# Meeting a bare strand edge between greasy and charged helices

The target is a bacterial DNA-binding protein, shown here as one chain: MTTLSPTHSLPTAEEVAIARESGRALSAFLQTRAETQQIEIFNDQGTSHPVRVPVSALRLLVDVLTEIGEGNAVSIIPIHAELTTQDAADVLNVSRPFLVRLLERGEIPFHKIGTHRRVRYQDVIAYKERIDAEHSKALDALAEQAQALRMGYE

The site poses a mixed chemical problem. A strand around Ala73 to Ile77 offers backbone groups that want hydrogen-bond partners. Beside it lie greasy side chains such as Leu60, Val64, Ile76 and Leu92, and around those sit charges: Asp63, Glu67 and Asp132 are acidic, Arg101 and Lys128 basic. A binder has to bury the grease without stranding a charge.

The binder is a nanobody, numbered straight along its chain: QVQLQESGGGLVQAGGSLRLSCAASGSTDSFYFMGWYRQAPGKQRELVAHSDKAGDTDYADSVKGRFTISRDNAKNTVYLQMNSLKPEDTAVYYCNALRFLYDFLIVNYWGQGTQVTVSS

In silico complex, binder last:
Amino acid sequence: MTTLSPTHSLPTAEEVAIARESGRALSAFLQTRAETQQIEIFNDQGTSHPVRVPVSALRLLVDVLTEIGEGNAVSIIPIHAELTTQDAADVLNVSRPFLVRLLERGEIPFHKIGTHRRVRYQDVIAYKERIDAEHSKALDALAEQAQALRMGYE
Amino acid sequence: QVQLQESGGGLVQAGGSLRLSCAASGSTDSFYFMGWYRQAPGKQRELVAHSDKAGDTDYADSVKGRFTISRDNAKNTVYLQMNSLKPEDTAVYYCNALRFLYDFLIVNYWGQGTQVTVSS
Repeated sequence: MTTLSPTHSLPTAEEVAIARESGRALSAFLQTRAETQQIEIFNDQGTSHPVRVPVSALRLLVDVLTEIGEGNAVSIIPIHAELTTQDAADVLNVSRPFLVRLLERGEIPFHKIGTHRRVRYQDVIAYKERIDAEHSKALDALAEQAQALRMGYE
Repeated sequence: QVQLQESGGGLVQAGGSLRLSCAASGSTDSFYFMGWYRQAPGKQRELVAHSDKAGDTDYADSVKGRFTISRDNAKNTVYLQMNSLKPEDTAVYYCNALRFLYDFLIVNYWGQGTQVTVSS
């Protein structure tokens, strides 16, 4: 599945332009403390229907449009998605063999359907969070050591 | 606004070396992965090397033992040391960085690319 590959999800120039315009317009419009916002949705025949949307969902849309308007590749992945090893490798931006080594070392849980491995997206995110926490702990320990040394001289 | 800026490309004879650099600006958050892709004429862009936030690395089989990726998280900079270059390594090399905006939203950032040409 190539839609998760970073090489196949770059926006076109037209998409960039539309996203930039719409992102600015929506961002300016959502300068409110309300929890919901009424919007109008138009169909192909020009008929419209008002719907009420949580402001938090519209702010997420603004975040996506902002990234697209800057020319960046954006992928949205359902948290419950079941991934092939190639899809999981694409999400992490690693080679498939590297991902397979992570699975074999038990770093990311997987299961099999027949001969095929499947990886839950949320387990990929759990791996990411574990690595982030380990990096943060090392930086915090160094900062605490440096601060203790300064306090000893003050 | 995140921007990736590559440098270090150029023309080199087979057997030579180049070092590519990629500096990321416009973000206070560290990236989960930083790395390098390349695209030769008429070919798809392919992974060359990347480094995750913890320092684990991965390489394409065609460059193992010849290329070394390194990362300076304090400078948001990734490097690619390319040794024993071959004409087959001729391509535009692109810096790539991956960030999770939310748990379900992945943003990939790309540099403009730097040309590497290896003459025989």

Its third loop, CDR3, runs along the target strand, while CDR1 and CDR2 face the helices. Structures and effects alike are computed, not measured: each effect is read from how a structure prediction model scores the interface. Each mutant is compared with the current lead and replaces it only if it is the better predicted binder.

## The strand edge and its greasy neighbors

Q: What happens with F33Y + V107A? In the starting design, Phe33 in CDR1 sits against target Leu92 and Val94, and Val107 in CDR3 rests on target Glu67.

A: The double mutant is a much poorer predicted binder, and the lead stays. The model settles on no reliable placement for either new side chain. One likely factor is the hydroxyl of Tyr33, a polar group brought to a greasy patch, though the pair leaves the blame unassigned.

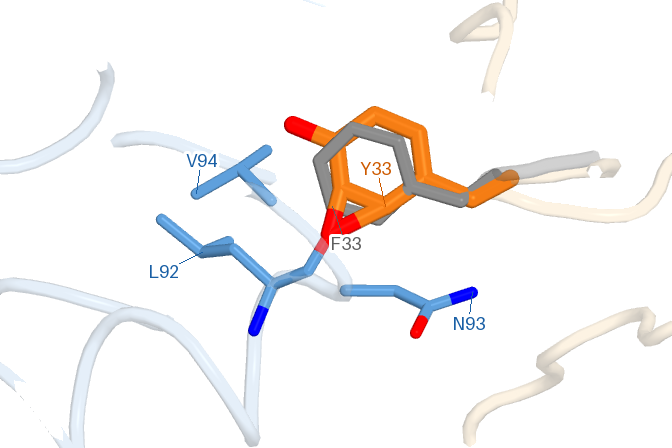
F33Y beside target Leu92, Asn93 and Val94, with the old side chain gray, the new one orange and the target blue. Throughout, dashed lines are the polar contacts of just the one model drawn; the discussion ignores those that don't recur across predictions.

Q: How does N108D fare? Asn108, late in CDR3, touches target Pro6 and pairs backbone to backbone with target Ala73.

A: Predicted binding is weaker, so Asn108 is kept. The new contacts cannot be read with confidence. Asn and Asp are nearly the same size, so the added negative charge is the likelier problem.

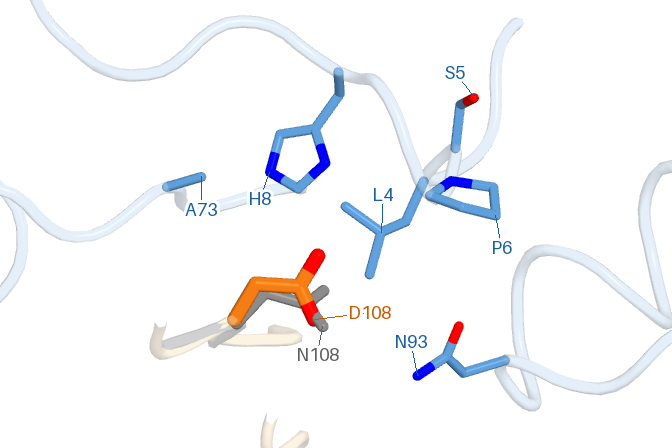
N108D near target Pro6, Ala73 and Asn93.

Q: And Y102H + L105R? Both are in CDR3. Tyr102 lies against target Leu60 and hydrogen-bonds to target Asp63; Leu105 nestles among target Val64, Val74 and Ile76.

A: The calculation strongly disfavors this mutant, and neither new residue gets a dependable position. Arg105 probably hurts by bringing a charge to a greasy spot, but the effect of Y102H is not separated from it.

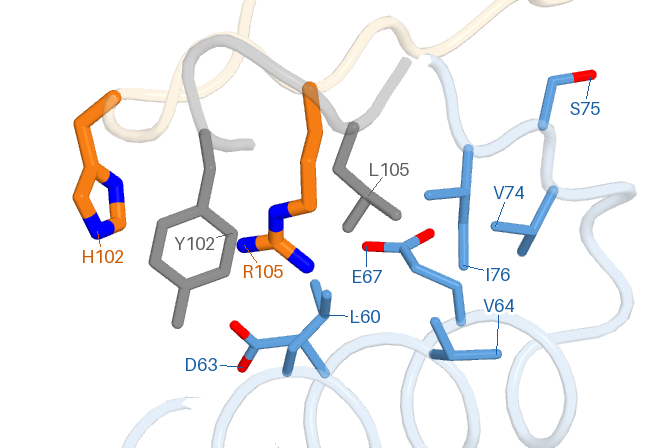
Y102H and L105R among target Leu60, Asp63, Val64, Val74 and Ile76.

## Around Tyr121 and Lys128

Q: What does D103E + Y109G do? In CDR3, the backbone of Asp103 hydrogen-bonds to target Tyr121, while its side chain meets target Ile125 and lies close to the like charge of target Glu129. Tyr109 hydrogen-bonds to target Glu67 and leans on target Asn72.

A: Predicted binding is about the same, and the lead is unchanged. Glu103 repeats every contact of Asp103, including the nearness to Glu129. Gly109 keeps only a trace of contact with Asn72. Elsewhere, binder Leu101 gains target Asp63 while Leu105 loses Val64. D103E preserves the charge, which may be why little changes there.

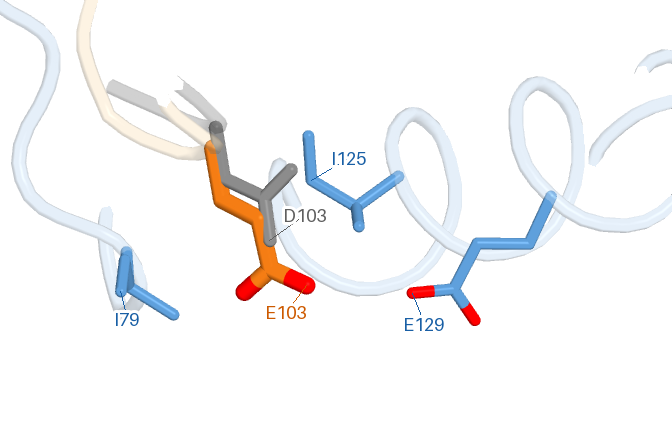
D103E near target Ile79, Ile125 and Glu129.

Q: Next, K53G + F100W. Lys53 in CDR2 forms a salt bridge with target Asp132 and touches His135. Phe100 in CDR3 covers target Ile125 and Lys128.

A: This is a far poorer predicted binder, with no trustworthy arrangement for either substitution. Gly53 has no side chain to hold the salt bridge, a probable cost, but the larger Trp100 could be equally to blame.

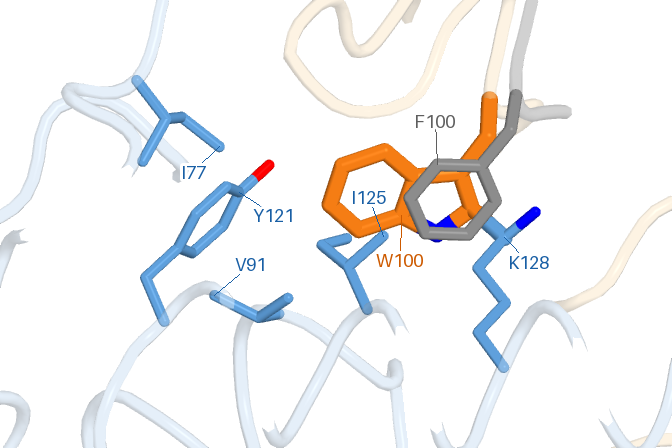
F100W facing target Tyr121, Ile125 and Lys128.

Q: What of S30T + D103P? Ser30 in CDR1 has no lasting contact with the target. Asp103 is the residue described above, with its backbone bond to Tyr121 and its acidic neighbor Glu129.

A: The calculation favors this pair, and both substitutions enter the current lead. Thr30 still finds no steady partner. Pro103 keeps the backbone hydrogen bond to Tyr121 and the contact with Ile125, and the side chain of binder Tyr37 gains a hydrogen bond to the backbone of target Asn93. Relief from the like charge at Glu129 may help, though the two substitutions were not tested apart.

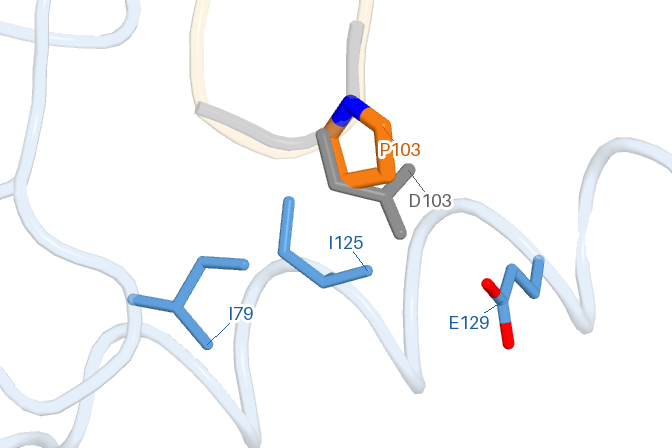
D103P near target Ile79, Ile125 and Glu129.

## The Leu92 side and the outer helix

Q: Can CDR3 take L98Y + L101F? Leu98 rests on target Leu92; Leu101 only grazes target Asp63 and Glu67.

A: Predicted binding is much weaker, and the lead holds. The model cannot place the two new rings convincingly. Both are bulkier than leucine, so crowding is a fair guess, without saying which one matters more.

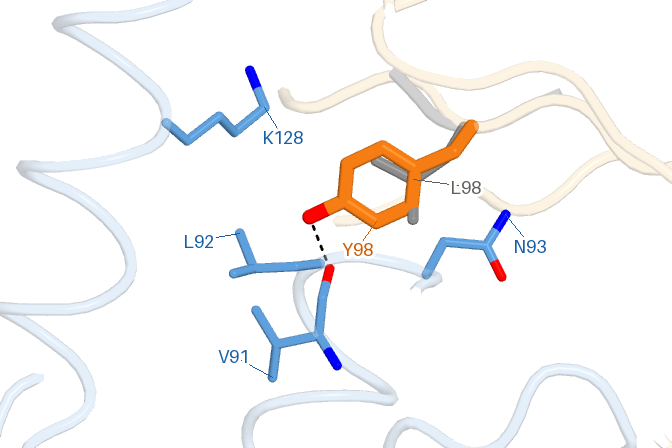
L98Y near target Val91, Leu92, Asn93 and Lys128.

Q: What about L105I + N108D? In the current lead, Leu105 contacts target Val74 and Ile76. Asn108 pairs with the backbone of target Ala73, and also hydrogen-bonds to and touches target Asn93.

A: The mutant is a poorer predicted binder and is dropped. Ile105 shifts to target Leu60 and Val64. Asp108 keeps the Ala73 pairing but loses Asn93. Binder Phe33 gains Asn93 and Leu101 gains Asp63, while Tyr37 loses its bond to the Asn93 backbone, Leu98 loses Leu92 and Ile106 loses Tyr121. The result agrees with N108D alone, so the extra charge is again a suspect; L105I remains unresolved.

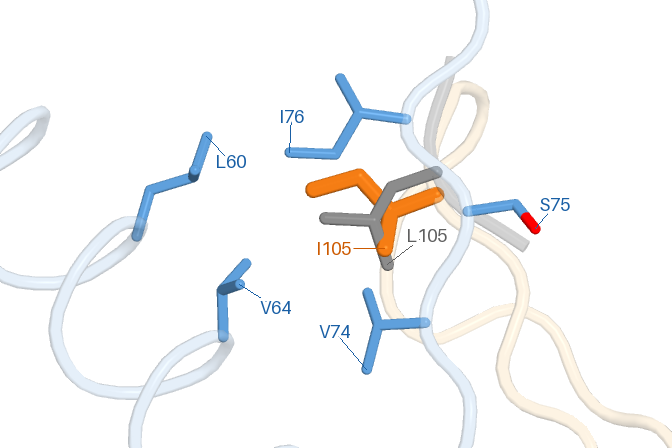
L105I among target Leu60, Val64, Val74 and Ile76.

Q: How do Y32L + A54G behave? Tyr32 in CDR1 lies over target Tyr127, Lys128 and Ile131, and Ala54 in CDR2 also meets Ile131.

A: Predicted binding is stronger, and both changes join the lead. Leu32 covers the same three target residues, while Gly54 has no steady contact. Several other contacts disappear: binder Leu47 with Ser95, the salt bridge from Arg99 to Glu67, and Phe100 with Ile125. The contacts therefore do not explain the gain, and the pair does not show which substitution brings it.

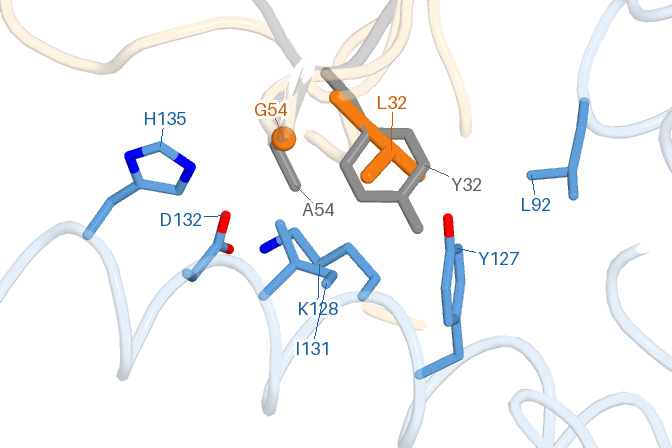
Y32L and A54G near target Tyr127, Lys128 and Ile131.

Q: What follows from F100L + Y109N? Phe100 now touches target Leu92, Tyr121 and Lys128; Tyr109 hydrogen-bonds to target Glu67 and lies against it and Asn72.

A: The calculation disfavors the mutant by a wide margin. Leu100 reaches only Ile125, and Asn109 has just a faint touch on Glu67 and Asn72. Binder Arg99 regains its salt bridge with Glu67, Tyr37 gains Thr7 and Leu98 gains Asn93. Against that, Leu32 loses Tyr127, Tyr37 loses the Asn93 backbone and Asp56 loses a salt bridge with Arg101. Leucine is smaller than Phe and has no ring, which may cost contact at position 100, but Y109N could contribute.

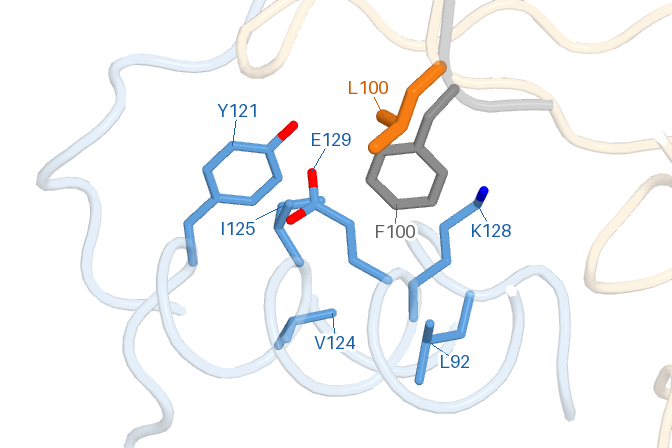
F100L near target Leu92, Tyr121, Ile125 and Lys128.

## From the greasy pocket to Tyr127

Q: Does F104L change much? Phe104 in CDR3 fills space beside target Leu60 and Ile79, and its backbone pairs with that of target Ile77.

A: It is a far poorer predicted binder, and here a single substitution carries the whole effect. No firm position emerges for Leu104. The smaller side chain without a ring probably fills the pocket less well.

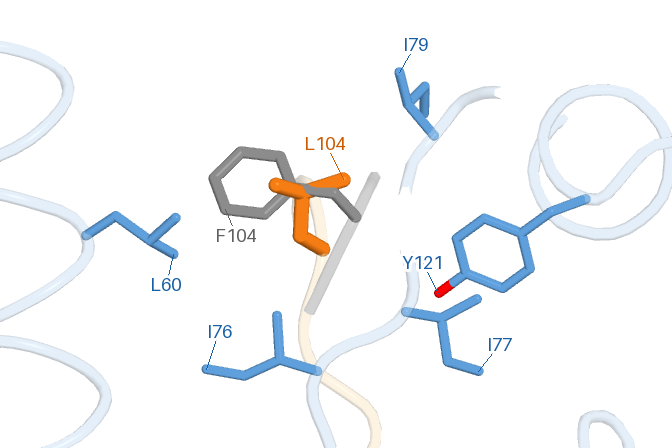
F104L near target Leu60, Ile77 and Ile79.

Q: What does D58V do? Asp58 in CDR2 hydrogen-bonds to target Ser95 and touches target Phe98.

A: Predicted binding drops sharply, and Asp58 stays. Val58 still meets Phe98 but has lost the hydrogen bond. Binder Leu47 gains Ser95, while Leu32 loses Tyr127 and Phe104 loses Ile79. The likely reason is polarity: valine's side chain cannot hydrogen-bond.

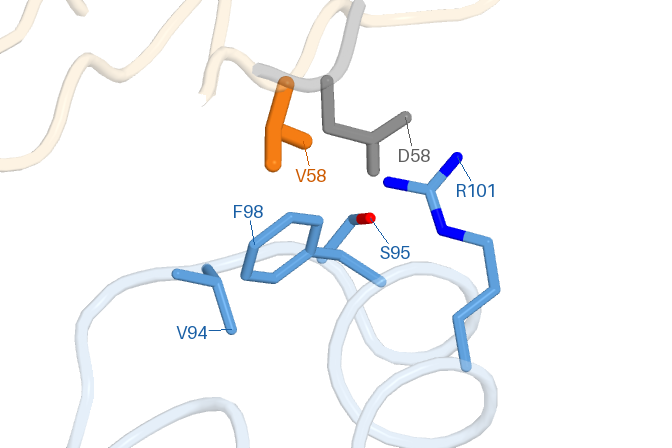
D58V near target Val94, Ser95, Phe98 and Arg101.

Q: How about F33I + F100E? Phe33 sits against target Leu92, Val94 and Phe98; Phe100 contacts target Leu92, Tyr121 and Lys128.

A: The mutant is strongly disfavored by the calculation, with neither new side chain placed reliably. Glu100 could in principle attract Lys128, yet it also sets a charge beside greasy Leu92, which may outweigh that. F33I may share the blame.

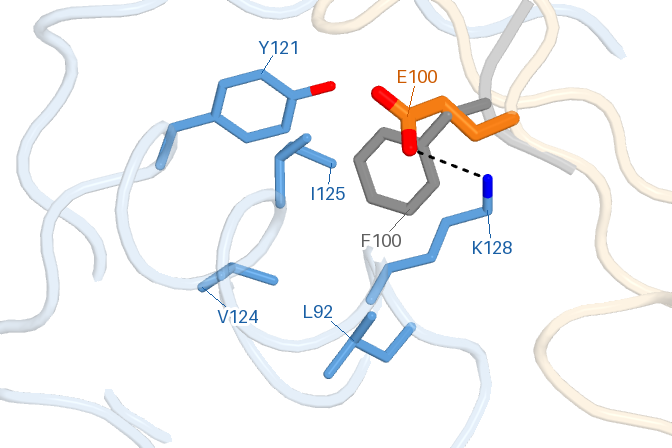
F100E near target Leu92, Tyr121 and Lys128.

Q: And L101K, alone? Leu101 makes only slight contact with target Asp63 and Glu67, both acidic.

A: Predicted binding is much weaker, so Leu101 remains. The model gives no dependable contacts for Lys101. Opposite charges nearby might have been expected to help, and the contacts do not explain why they don't.

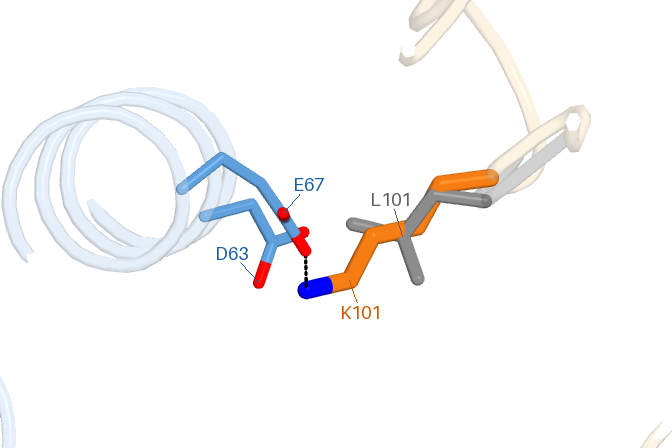
L101K beside target Asp63 and Glu67.

Q: What if CDR3 carries F104W + I106Y? Phe104 sits by target Leu60 and Ile79 and pairs with the Ile77 backbone. Ile106 pairs with the Ser75 backbone and touches target Tyr121.

A: This is a far poorer predicted binder, and the lead stands. Neither side chain finds a credible place. Both are larger than what they replace, so crowding is plausible, with the shares unknown.

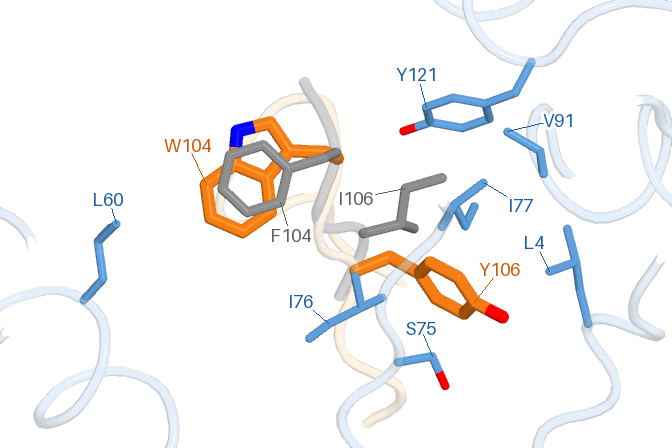
F104W and I106Y near target Leu60, Ser75, Ile77 and Tyr121.

Q: Finally, what does D52S do? Asp52 in CDR2 hydrogen-bonds to target Tyr127.

A: The calculation favors it, and Ser52 enters the lead. The new residue has only a marginal touch on Tyr127, and binder Asp56 loses its salt bridge with Arg101. With contacts lost and none gained, the improvement has no visible explanation.

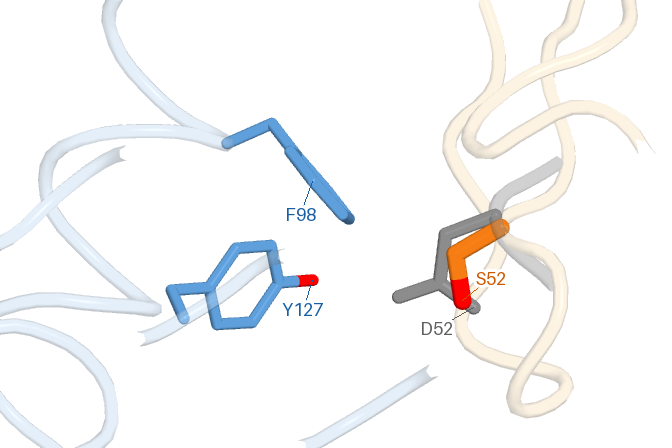
D52S near target Phe98 and Tyr127.

The overall best is thus the design carrying S30T, Y32L, D52S, A54G and D103P, a far better predicted binder than the start: QVQLQESGGGLVQAGGSLRLSCAASGSTDTFLFMGWYRQAPGKQRELVAHSSKGGDTDYADSVKGRFTISRDNAKNTVYLQMNSLKPEDTAVYYCNALRFLYPFLIVNYWGQGTQVTVSS

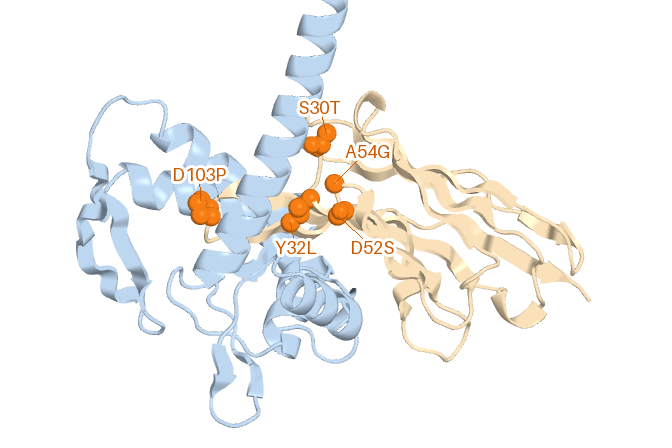
The whole final complex, target pale blue and binder pale orange, with the side chains that differ from the start as orange spheres.

## What this target wants from a binder

The predictions favor a CDR3 that pairs with the target strand through the backbones of Phe104, Ile106 and Asn108, while its side chains fill the greasy ground alongside. Position 104 wants phenylalanine: leucine alone fails badly, and tryptophan fails in company with I106Y. Position 100 also looks best as phenylalanine, since Trp, Leu and Glu all do much worse, though always beside a second substitution. Phe33 carries the same caution after Tyr and Ile.

Leucine is the safer choice at 98, 101 and 105. The evidence is firmest at 101, where lysine alone is costly, and weaker at 98 and 105, where every change came with another.

Polar positions are specific. Asp58 should keep its acid, which in the final model bonds to Ser95 and forms a salt bridge with Arg101. Asn108 should stay neutral, as aspartate lowers predicted binding both alone and paired. Lys53 suits Asp132, but its loss was tested only together with F100W. Tyr109 appears more tolerant, because glycine there, alongside D103E, costs nothing overall.

Proline at 103 and leucine at 32 belong to favored pairs, so their own shares are uncertain. Serine at 52 is favored on its own, a reminder that losing a hydrogen bond does not always weaken predicted binding. Above all, the predictions advise against placing new charges in the greasy parts of CDR3 and against resizing its well-fitted aromatic rings.